Designing a Minibinder Against a DUF4325 Protein

The target was a DUF4325 domain-containing protein from Gammaproteobacteria. The site lay across helices, strands and loops, mixing charged side chains with leucines and tyrosines. The starting binder was a largely helical chain of 86 residues. All structures and outcomes described here were predicted by a model, and none was measured.

Target sequence: MIQFPDYYDDLYKLEVSAKGYLNEVMVQFLNGTTYPMYFIDITRLQQDFQSEIEYGNNFLAEPNMVVLSKVTPENITIAVDKLVSQGFFNELGAL

Starting binder: MSLEELRKKRRKLAREFLKILLIEEPTEENKKRLRELVEELAKVAEELKEYFKKNGRPANGGNPRSEAAGPKDYLGDAIQKVLESN

Here is the predicted structure of the unmutated complex.
Amino acid sequence: MIQFPDYYDDLYKLEVSAKGYLNEVMVQFLNGTTYPMYFIDITRLQQDFQSEIEYGNNFLAEPNMVVLSKVTPENITIAVDKLVSQGFFNELGAL
Amino acid sequence: MSLEELRKKRRKLAREFLKILLIEEPTEENKKRLRELVEELAKVAEELKEYFKKNGRPANGGNPRSEAAGPKDYLGDAIQKVLESN
């Protein structure tokens, strides 16, 4: 089950797709295991990495980062469903 | 002010900002309010930057630079189109 933030309404969906970034999404399984997810588009990723370099870091890392063509609830659902079927979560540490 | 209070303030301002941004034929009063909201959101973004500078990266995720991005960073073209419309 994909758990979106309570405030993820139509206006916030617009902001998220324009900003290209959404954290605070959780994937929860029937056994209670829960994975925090981080969704980002390539444009936002490039901007964030460039910012890290400017502040003296040589890396950008987020837990369970998934790069999408566009950060929308449809794309998130499609990606998560495929990742589940591919066993992606079977090899991760849960929180 | 706590991180969650800053986040709630930003979301409230952002909601009003987006409603105005989507108006098809914005009035001059709409444009005036849009400029005010852009400035208010920029101030909240600076408060978030200061929060992260003092308190570090939050445990519940997110890149601080992305979270503290102001509306011009990702909607600048849309803002300008509204302000230049007649």

Each mutant was made from the baseline, meaning the best design up to that point, and compared with it. Substituted positions always belonged to the binder.

Mutant 1. Tyrosine in place of Arg15 and methionine in place of Arg57 reduced predicted binding, and the starting design remained the baseline. Arg15, in helix 1, had formed a salt bridge with target Asp9 and rested against target Leu11, while Arg57, in a loop, had paired with target Glu62. Neither neutral replacement could make a salt bridge, but the mutant had no reliable placement, and the cost could not be assigned to either substitution.

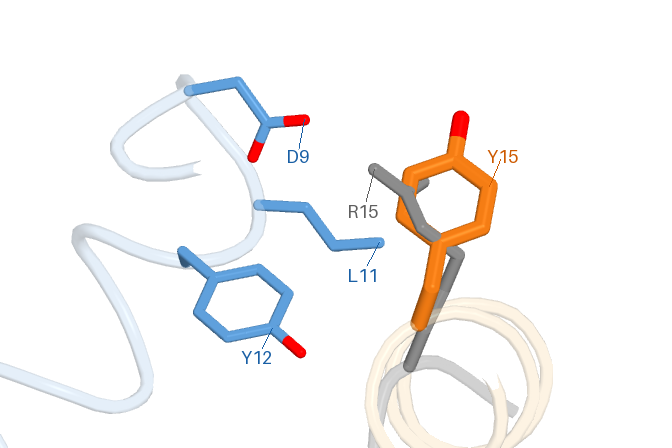
Tyrosine in place of Arg15 near target Asp9, Leu11 and Tyr12, with the old side chain gray, the new one orange and target residues blue. These views use one predicted model apiece and draw its polar contacts as dashes; the text counts only contacts that most of the models share.

Mutant 2. With serine in place of Asn63 and phenylalanine in place of Leu75, predicted binding improved. Loop residue Asn63 had only grazed the target, whereas serine packed against target Tyr21, made a backbone hydrogen bond to it and bonded to target Asp48. In helix 4, the larger Phe75 kept leucine's contact with target Ala18 and also reached target Glu15. Closer fit at either position may have outweighed the loss of binder Arg65's salt bridge to target Glu52. This mutant became the baseline.

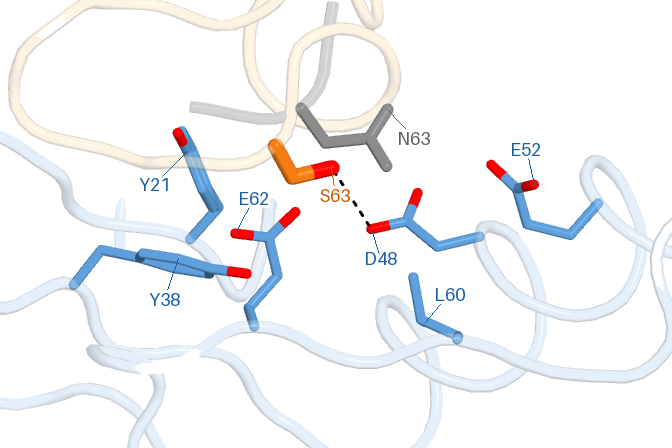
Serine in place of Asn63, with target Tyr21, Tyr38, Asp48 and Glu62.

Mutant 3. Asparagine in place of Ala14, alanine in place of Ser66 and leucine in place of Ala69 together improved predicted binding. In helix 1, Asn14 hydrogen-bonded to target Glu15, which alanine had scarcely reached. Ala66, in helix 3, gave up serine's bond to target Asp48 but kept its backbone bond to target Lys19 and its packing on target Tyr21 and Arg44. Loop residue 69 traded a backbone bond to target Lys19 for packing against that lysine and Arg44, whose long carbon stems plausibly suited leucine. Although binder Arg10 and Asp73 lost salt bridges, all three substitutions were carried forward, with none individually credited.

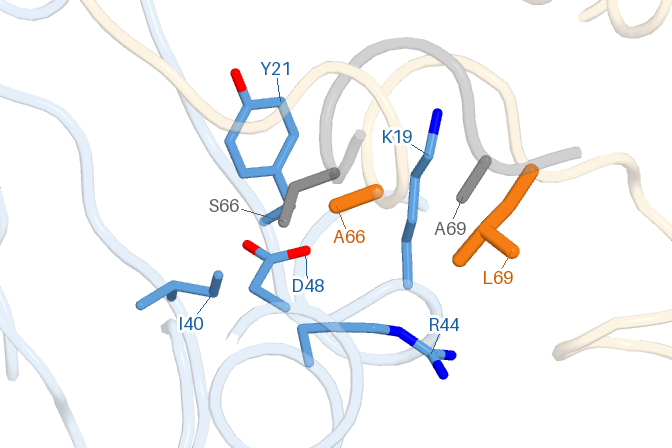
Alanine in place of Ser66 and leucine in place of Ala69, with target Lys19, Tyr21, Arg44 and Asp48.

Mutant 4. Arginine in place of Lys53 and valine in place of Pro71 reduced predicted binding sharply, so the baseline stood. Neither original residue, in helix 2 and helix 4 respectively, had been in steady contact with the target, yet the mutant could not be placed with confidence. The contacts offered no explanation.

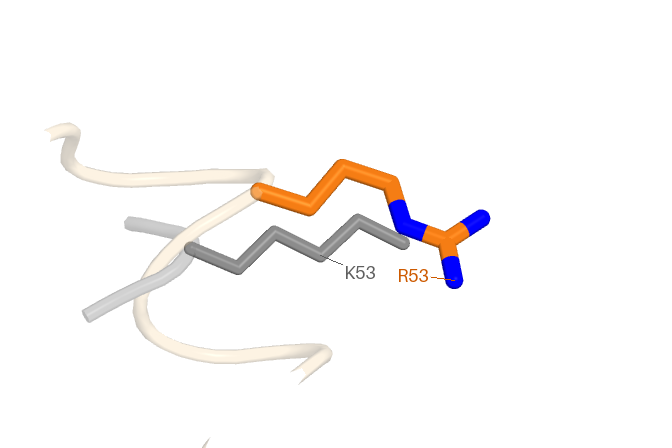
Arginine in place of Lys53, with no target residue near enough to draw.

Mutant 5. For asparagine in place of Ser63 and phenylalanine in place of Ala66, predicted binding was greatly reduced, and both were dropped. Ser63 had bonded to target Tyr21 and Asp48, and Ala66 had sat against target Tyr21 and Arg44. No dependable complex emerged. An aromatic ring may have crowded the space that held alanine's methyl group, though the return to asparagine could also have contributed.

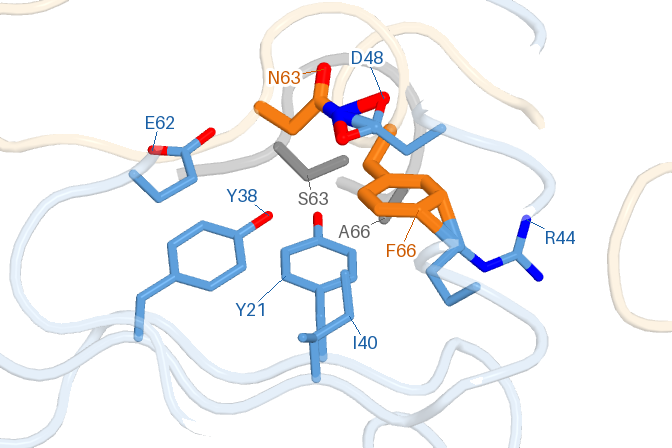
Phenylalanine in place of Ala66 and asparagine in place of Ser63, with target Tyr21, Tyr38, Arg44 and Asp48.

Mutant 6. Tyrosine in place of Gly61, with phenylalanine in place of Leu69, left predicted binding far lower and was not kept. Gly61 had made a backbone hydrogen bond to target Asn23, and Leu69 had lain against target Lys19 and Arg44. The new binding geometry was uncertain. Glycine permits loop conformations that other residues resist, so its loss may have mattered, as may the bulk of either ring.

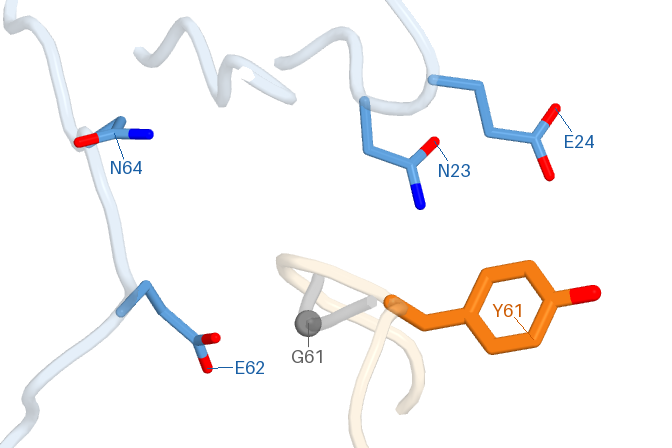
Tyrosine in place of Gly61, with target Asn23, Glu24, Glu62 and Asn64.

Mutant 7. With asparagine in place of Arg15, alanine in place of Lys72 and glutamate in place of Asp73, predicted binding was essentially unchanged. Arg15's salt bridge to target Asp9 and its bond to the backbone of target Tyr7 gave way to a faint contact with target Leu11. In helix 4, position 72 stayed clear of the target, and either acid at 73 only brushed target Arg44. Binder Leu69 also slipped off target Lys19. Arg15's contacts therefore appeared dispensable in this setting. The baseline was retained.

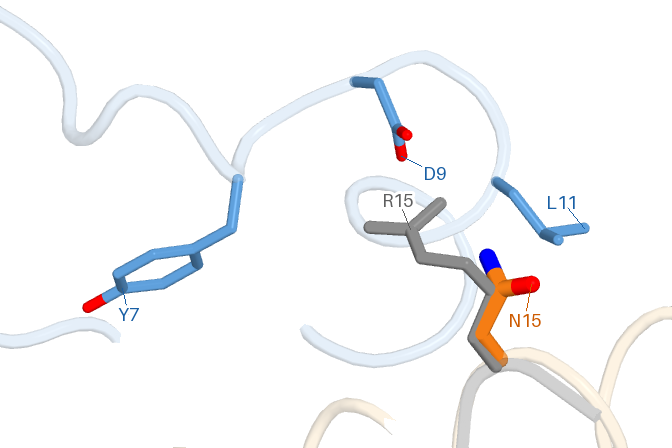
Asparagine in place of Arg15, with target Tyr7, Asp9 and Leu11.

Mutant 8. Glutamine in place of Glu4 and tyrosine in place of Glu67 brought a steep reduction in predicted binding, and both were discarded. Glu4, in helix 1, had been close to the like charge of target Glu24, so a neutral amide might have eased repulsion. Glu67, in helix 3, had bonded through the backbone to target Lys19 and packed on target Tyr21. Disturbing that arrangement seemed the likelier cause, but there was no trustworthy structure to confirm it.

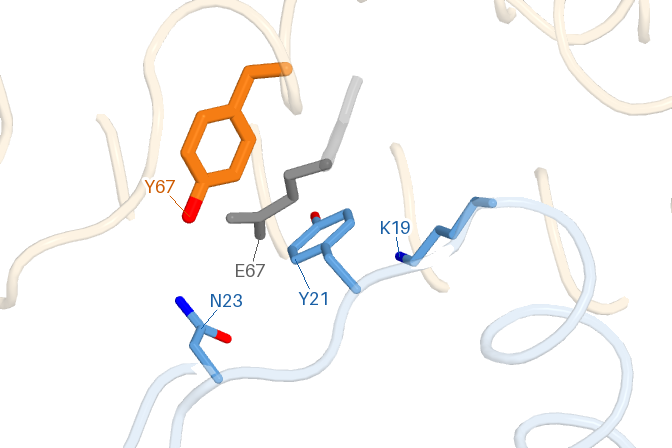
Tyrosine in place of Glu67, with target Lys19, Tyr21 and Asn23.

Mutant 9. Asparagine in place of Leu18 and arginine in place of Glu67 strongly reduced predicted binding, leaving the baseline as it was. Leu18, in helix 1, had packed against target Leu11 and Glu15, and a polar amide would be a poor partner for that leucine. Arginine at 67 put a positive charge near target Lys19. Either could explain why no well-defined complex was obtained.

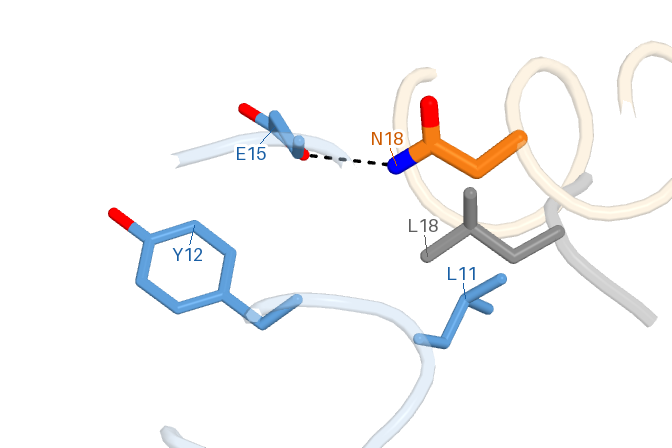
Asparagine in place of Leu18, with target Leu11, Tyr12 and Glu15.

Mutant 10. When tyrosine in place of Ser63 was combined with aspartate in place of Glu67, predicted binding was much reduced, and neither was adopted. Both original residues had packed on target Tyr21, and the mutant had no convincing position on the target. Tyrosine may have been too large for serine's niche beside target Asp48. Aspartate preserved the charge at 67, but is shorter and less favorable in helices.

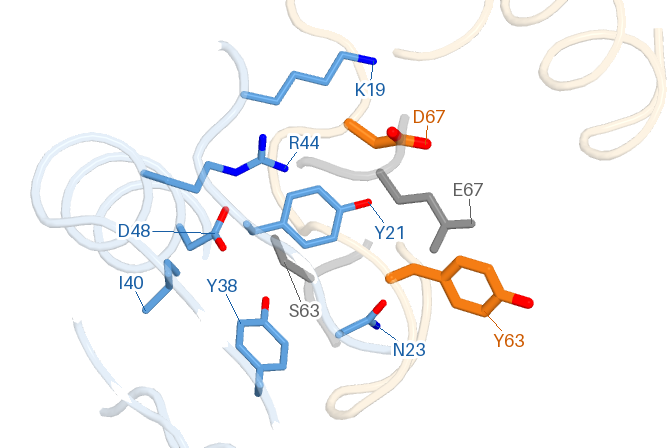
Tyrosine in place of Ser63 and aspartate in place of Glu67, with target Lys19, Tyr21 and Asp48.

Mutant 11. Asparagine in place of Arg15, arginine in place of Lys53 and glutamate in place of Asp73 left predicted binding about the same, and the baseline held. Position 15 again lost its bonds to target Tyr7 and Asp9, Glu73 only skimmed target Arg44, and binder Leu18 lost contact with target Glu15. Arg53 made no lasting contact. Its tolerance here suggested that it was not sufficient to explain mutant 4.

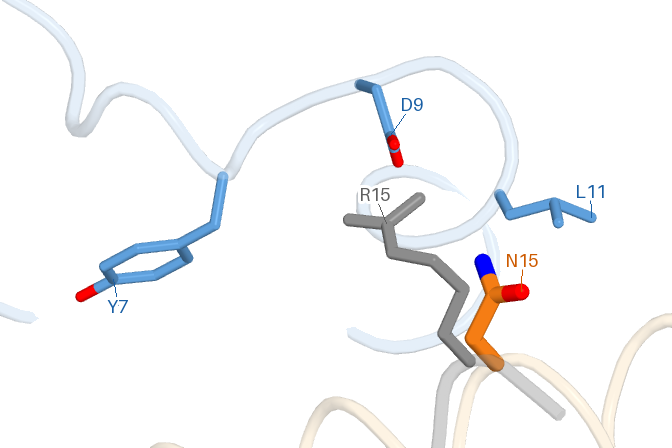
Asparagine in place of Arg15, with target Tyr7, Asp9 and Leu11.

Mutant 12. With valine in place of Pro71 and glutamate in place of Asp73, predicted binding was improved, giving a new baseline. Val71, like proline, had no steady target contact, and Glu73 merely added a light touch on target Gln47 to that on Arg44. Elsewhere, binder Arg10 regained its salt bridge to target Glu15 and binder Asn14 packed against the same glutamate, while binder Arg15 released target Tyr7. The benefit may have been indirect, through a small reseating of the helices. Both substitutions had appeared earlier without a gain, so their effects seemed to depend on context.

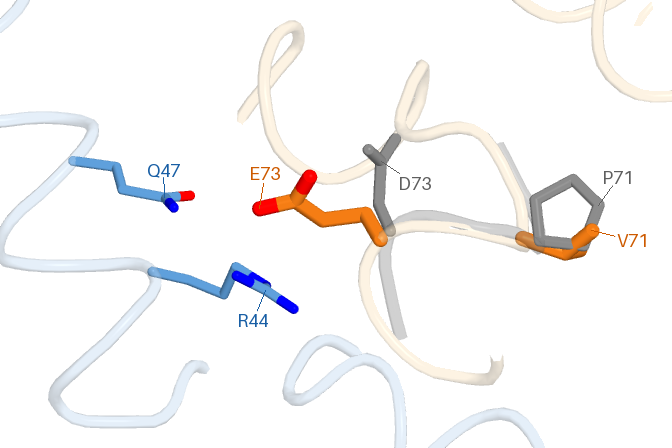
Glutamate in place of Asp73 and valine in place of Pro71, with target Arg44 and Gln47.

Mutant 13. Leucine in place of Arg11 and glutamine in place of Tyr74 reduced predicted binding severely and were set aside. Arg11, in helix 1, had leaned on target Tyr7. Tyr74, in helix 4, had hydrogen-bonded to target Glu15 while covering that residue, Ala18 and Lys19. Glutamine can form hydrogen bonds but lacks a broad ring, which may explain the lack of a reliable complex, although Arg11's role was not tested separately.

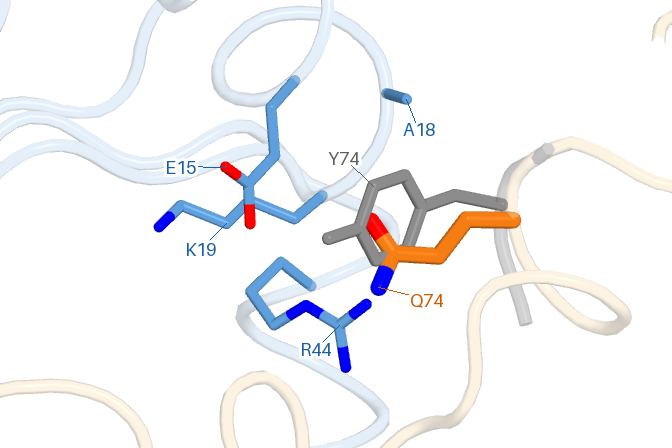
Glutamine in place of Tyr74, with target Glu15, Ala18, Lys19 and Arg44.

Mutant 14. Lysine in place of Arg65, proline in place of Ala66 and isoleucine in place of Glu67 caused a large reduction in predicted binding. The binder shifted, and all three helix 3 positions were left with only glancing contacts. Arg65's packing on target Gln47 and bond to target Ser51 disappeared, as did the backbone bonds from positions 66 and 67 to target Lys19. Binder Arg7 and Arg10 also lost salt bridges. Proline, rigid and without an amide hydrogen, was one plausible cause. The baseline stayed.

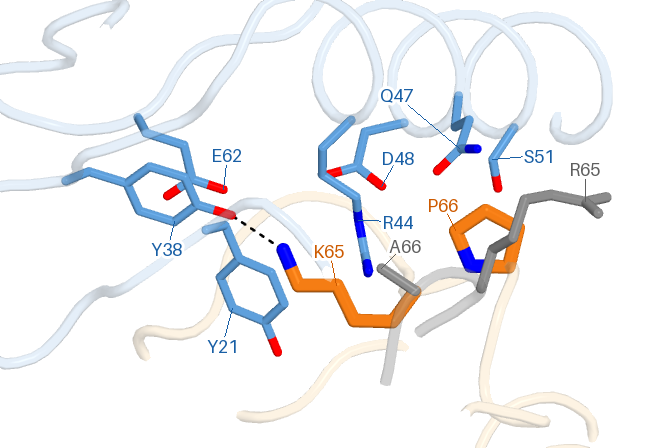
Proline in place of Ala66 and lysine in place of Arg65, with the old binder overlaid on the new pose near target Tyr21, Arg44, Gln47, Asp48 and Ser51.

Mutant 15. With asparagine in place of Ser63 and tryptophan in place of Phe75, predicted binding was heavily reduced, and the pair was rejected. Asn63 kept serine's contacts and added packing and a hydrogen bond with target Tyr38. Trp75 stayed on target Ala18 and exchanged packing on target Glu15 for a hydrogen bond. However, binder Leu22, Asn60 and Gly61 lost contacts with target Leu14, Pro36 and Asn23, respectively. The larger side chains may have made local bonds at the expense of the wider fit.

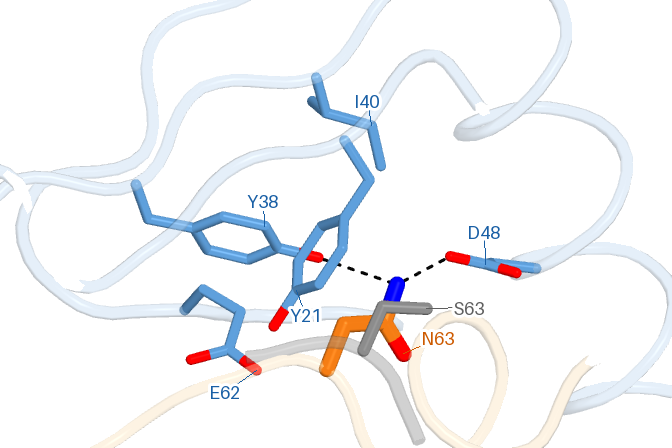
Asparagine in place of Ser63, with target Tyr21, Tyr38 and Asp48.

Mutant 16. Lysine in place of Leu48, serine in place of Ala66 and aspartate in place of Glu73 greatly reduced predicted binding, and none was kept. Ser66 regained a bond to target Asp48 but lost the backbone bond to target Lys19 and the packing on target Arg44. Asp73 fell out of contact, and binder Asn60 let go of target Pro36 and Asn64. Position 48, in helix 2, had no steady target contact with either side chain, though a charge there might have disturbed the binder's fold.

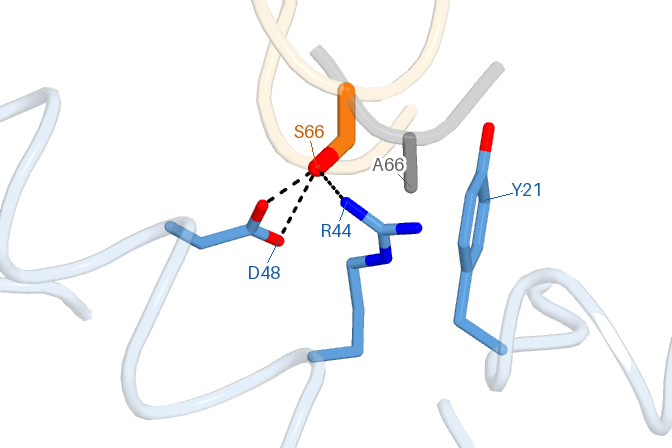
Serine in place of Ala66, with target Tyr21, Arg44 and Asp48.

The best design overall was mutant 12, which carried Asn14, Ser63, Ala66, Leu69, Val71, Glu73 and Phe75. Its predicted binding was greatly improved over the start, and its interface was modelled with confidence.

Final binder: MSLEELRKKRRKLNREFLKILLIEEPTEENKKRLRELVEELAKVAEELKEYFKKNGRPANGGSPRAEALGVKEYFGDAIQKVLESN

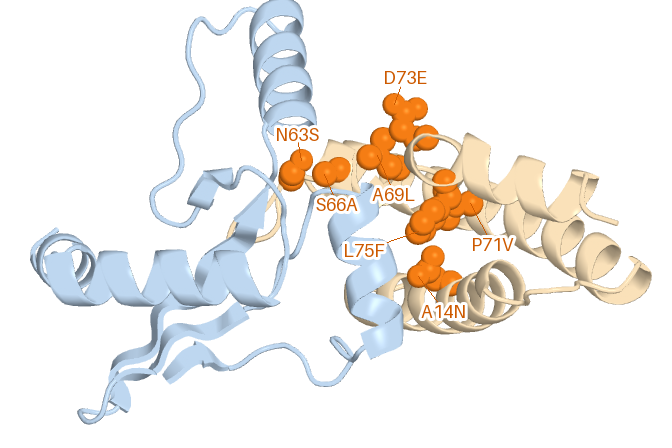
The final complex, with the target pale blue, the binder pale orange and side chains that differ from the start as orange spheres.

Because substitutions always came in groups, the preferences at single positions remained inferences. Around target Glu15 and Ala18, the predictions favored aromatic packing from binder Tyr74 and Phe75, with polar partners for the glutamate in binder Arg10, Asn14 and Tyr74. Target Leu11 and Leu14 were met by hydrophobic binder Leu18 and Leu22. Binder Arg7 and Arg57 matched the charges of target Glu24 and Glu62, whereas binder Arg15's salt bridge seemed optional.

Along target Lys19, Tyr21 and Asn23, the predictions favored small residues and backbone hydrogen bonds, supplied by binder Gly61, Ser63 and Ala66. Binder Glu67 added its own backbone bond, and Leu69 covered target Lys19 and Arg44. They argued against bulky rings in this stretch, replacing Glu67, making Leu18 polar, removing the ring of Tyr74, and adding local hydrogen bonds at the cost of the surrounding fit.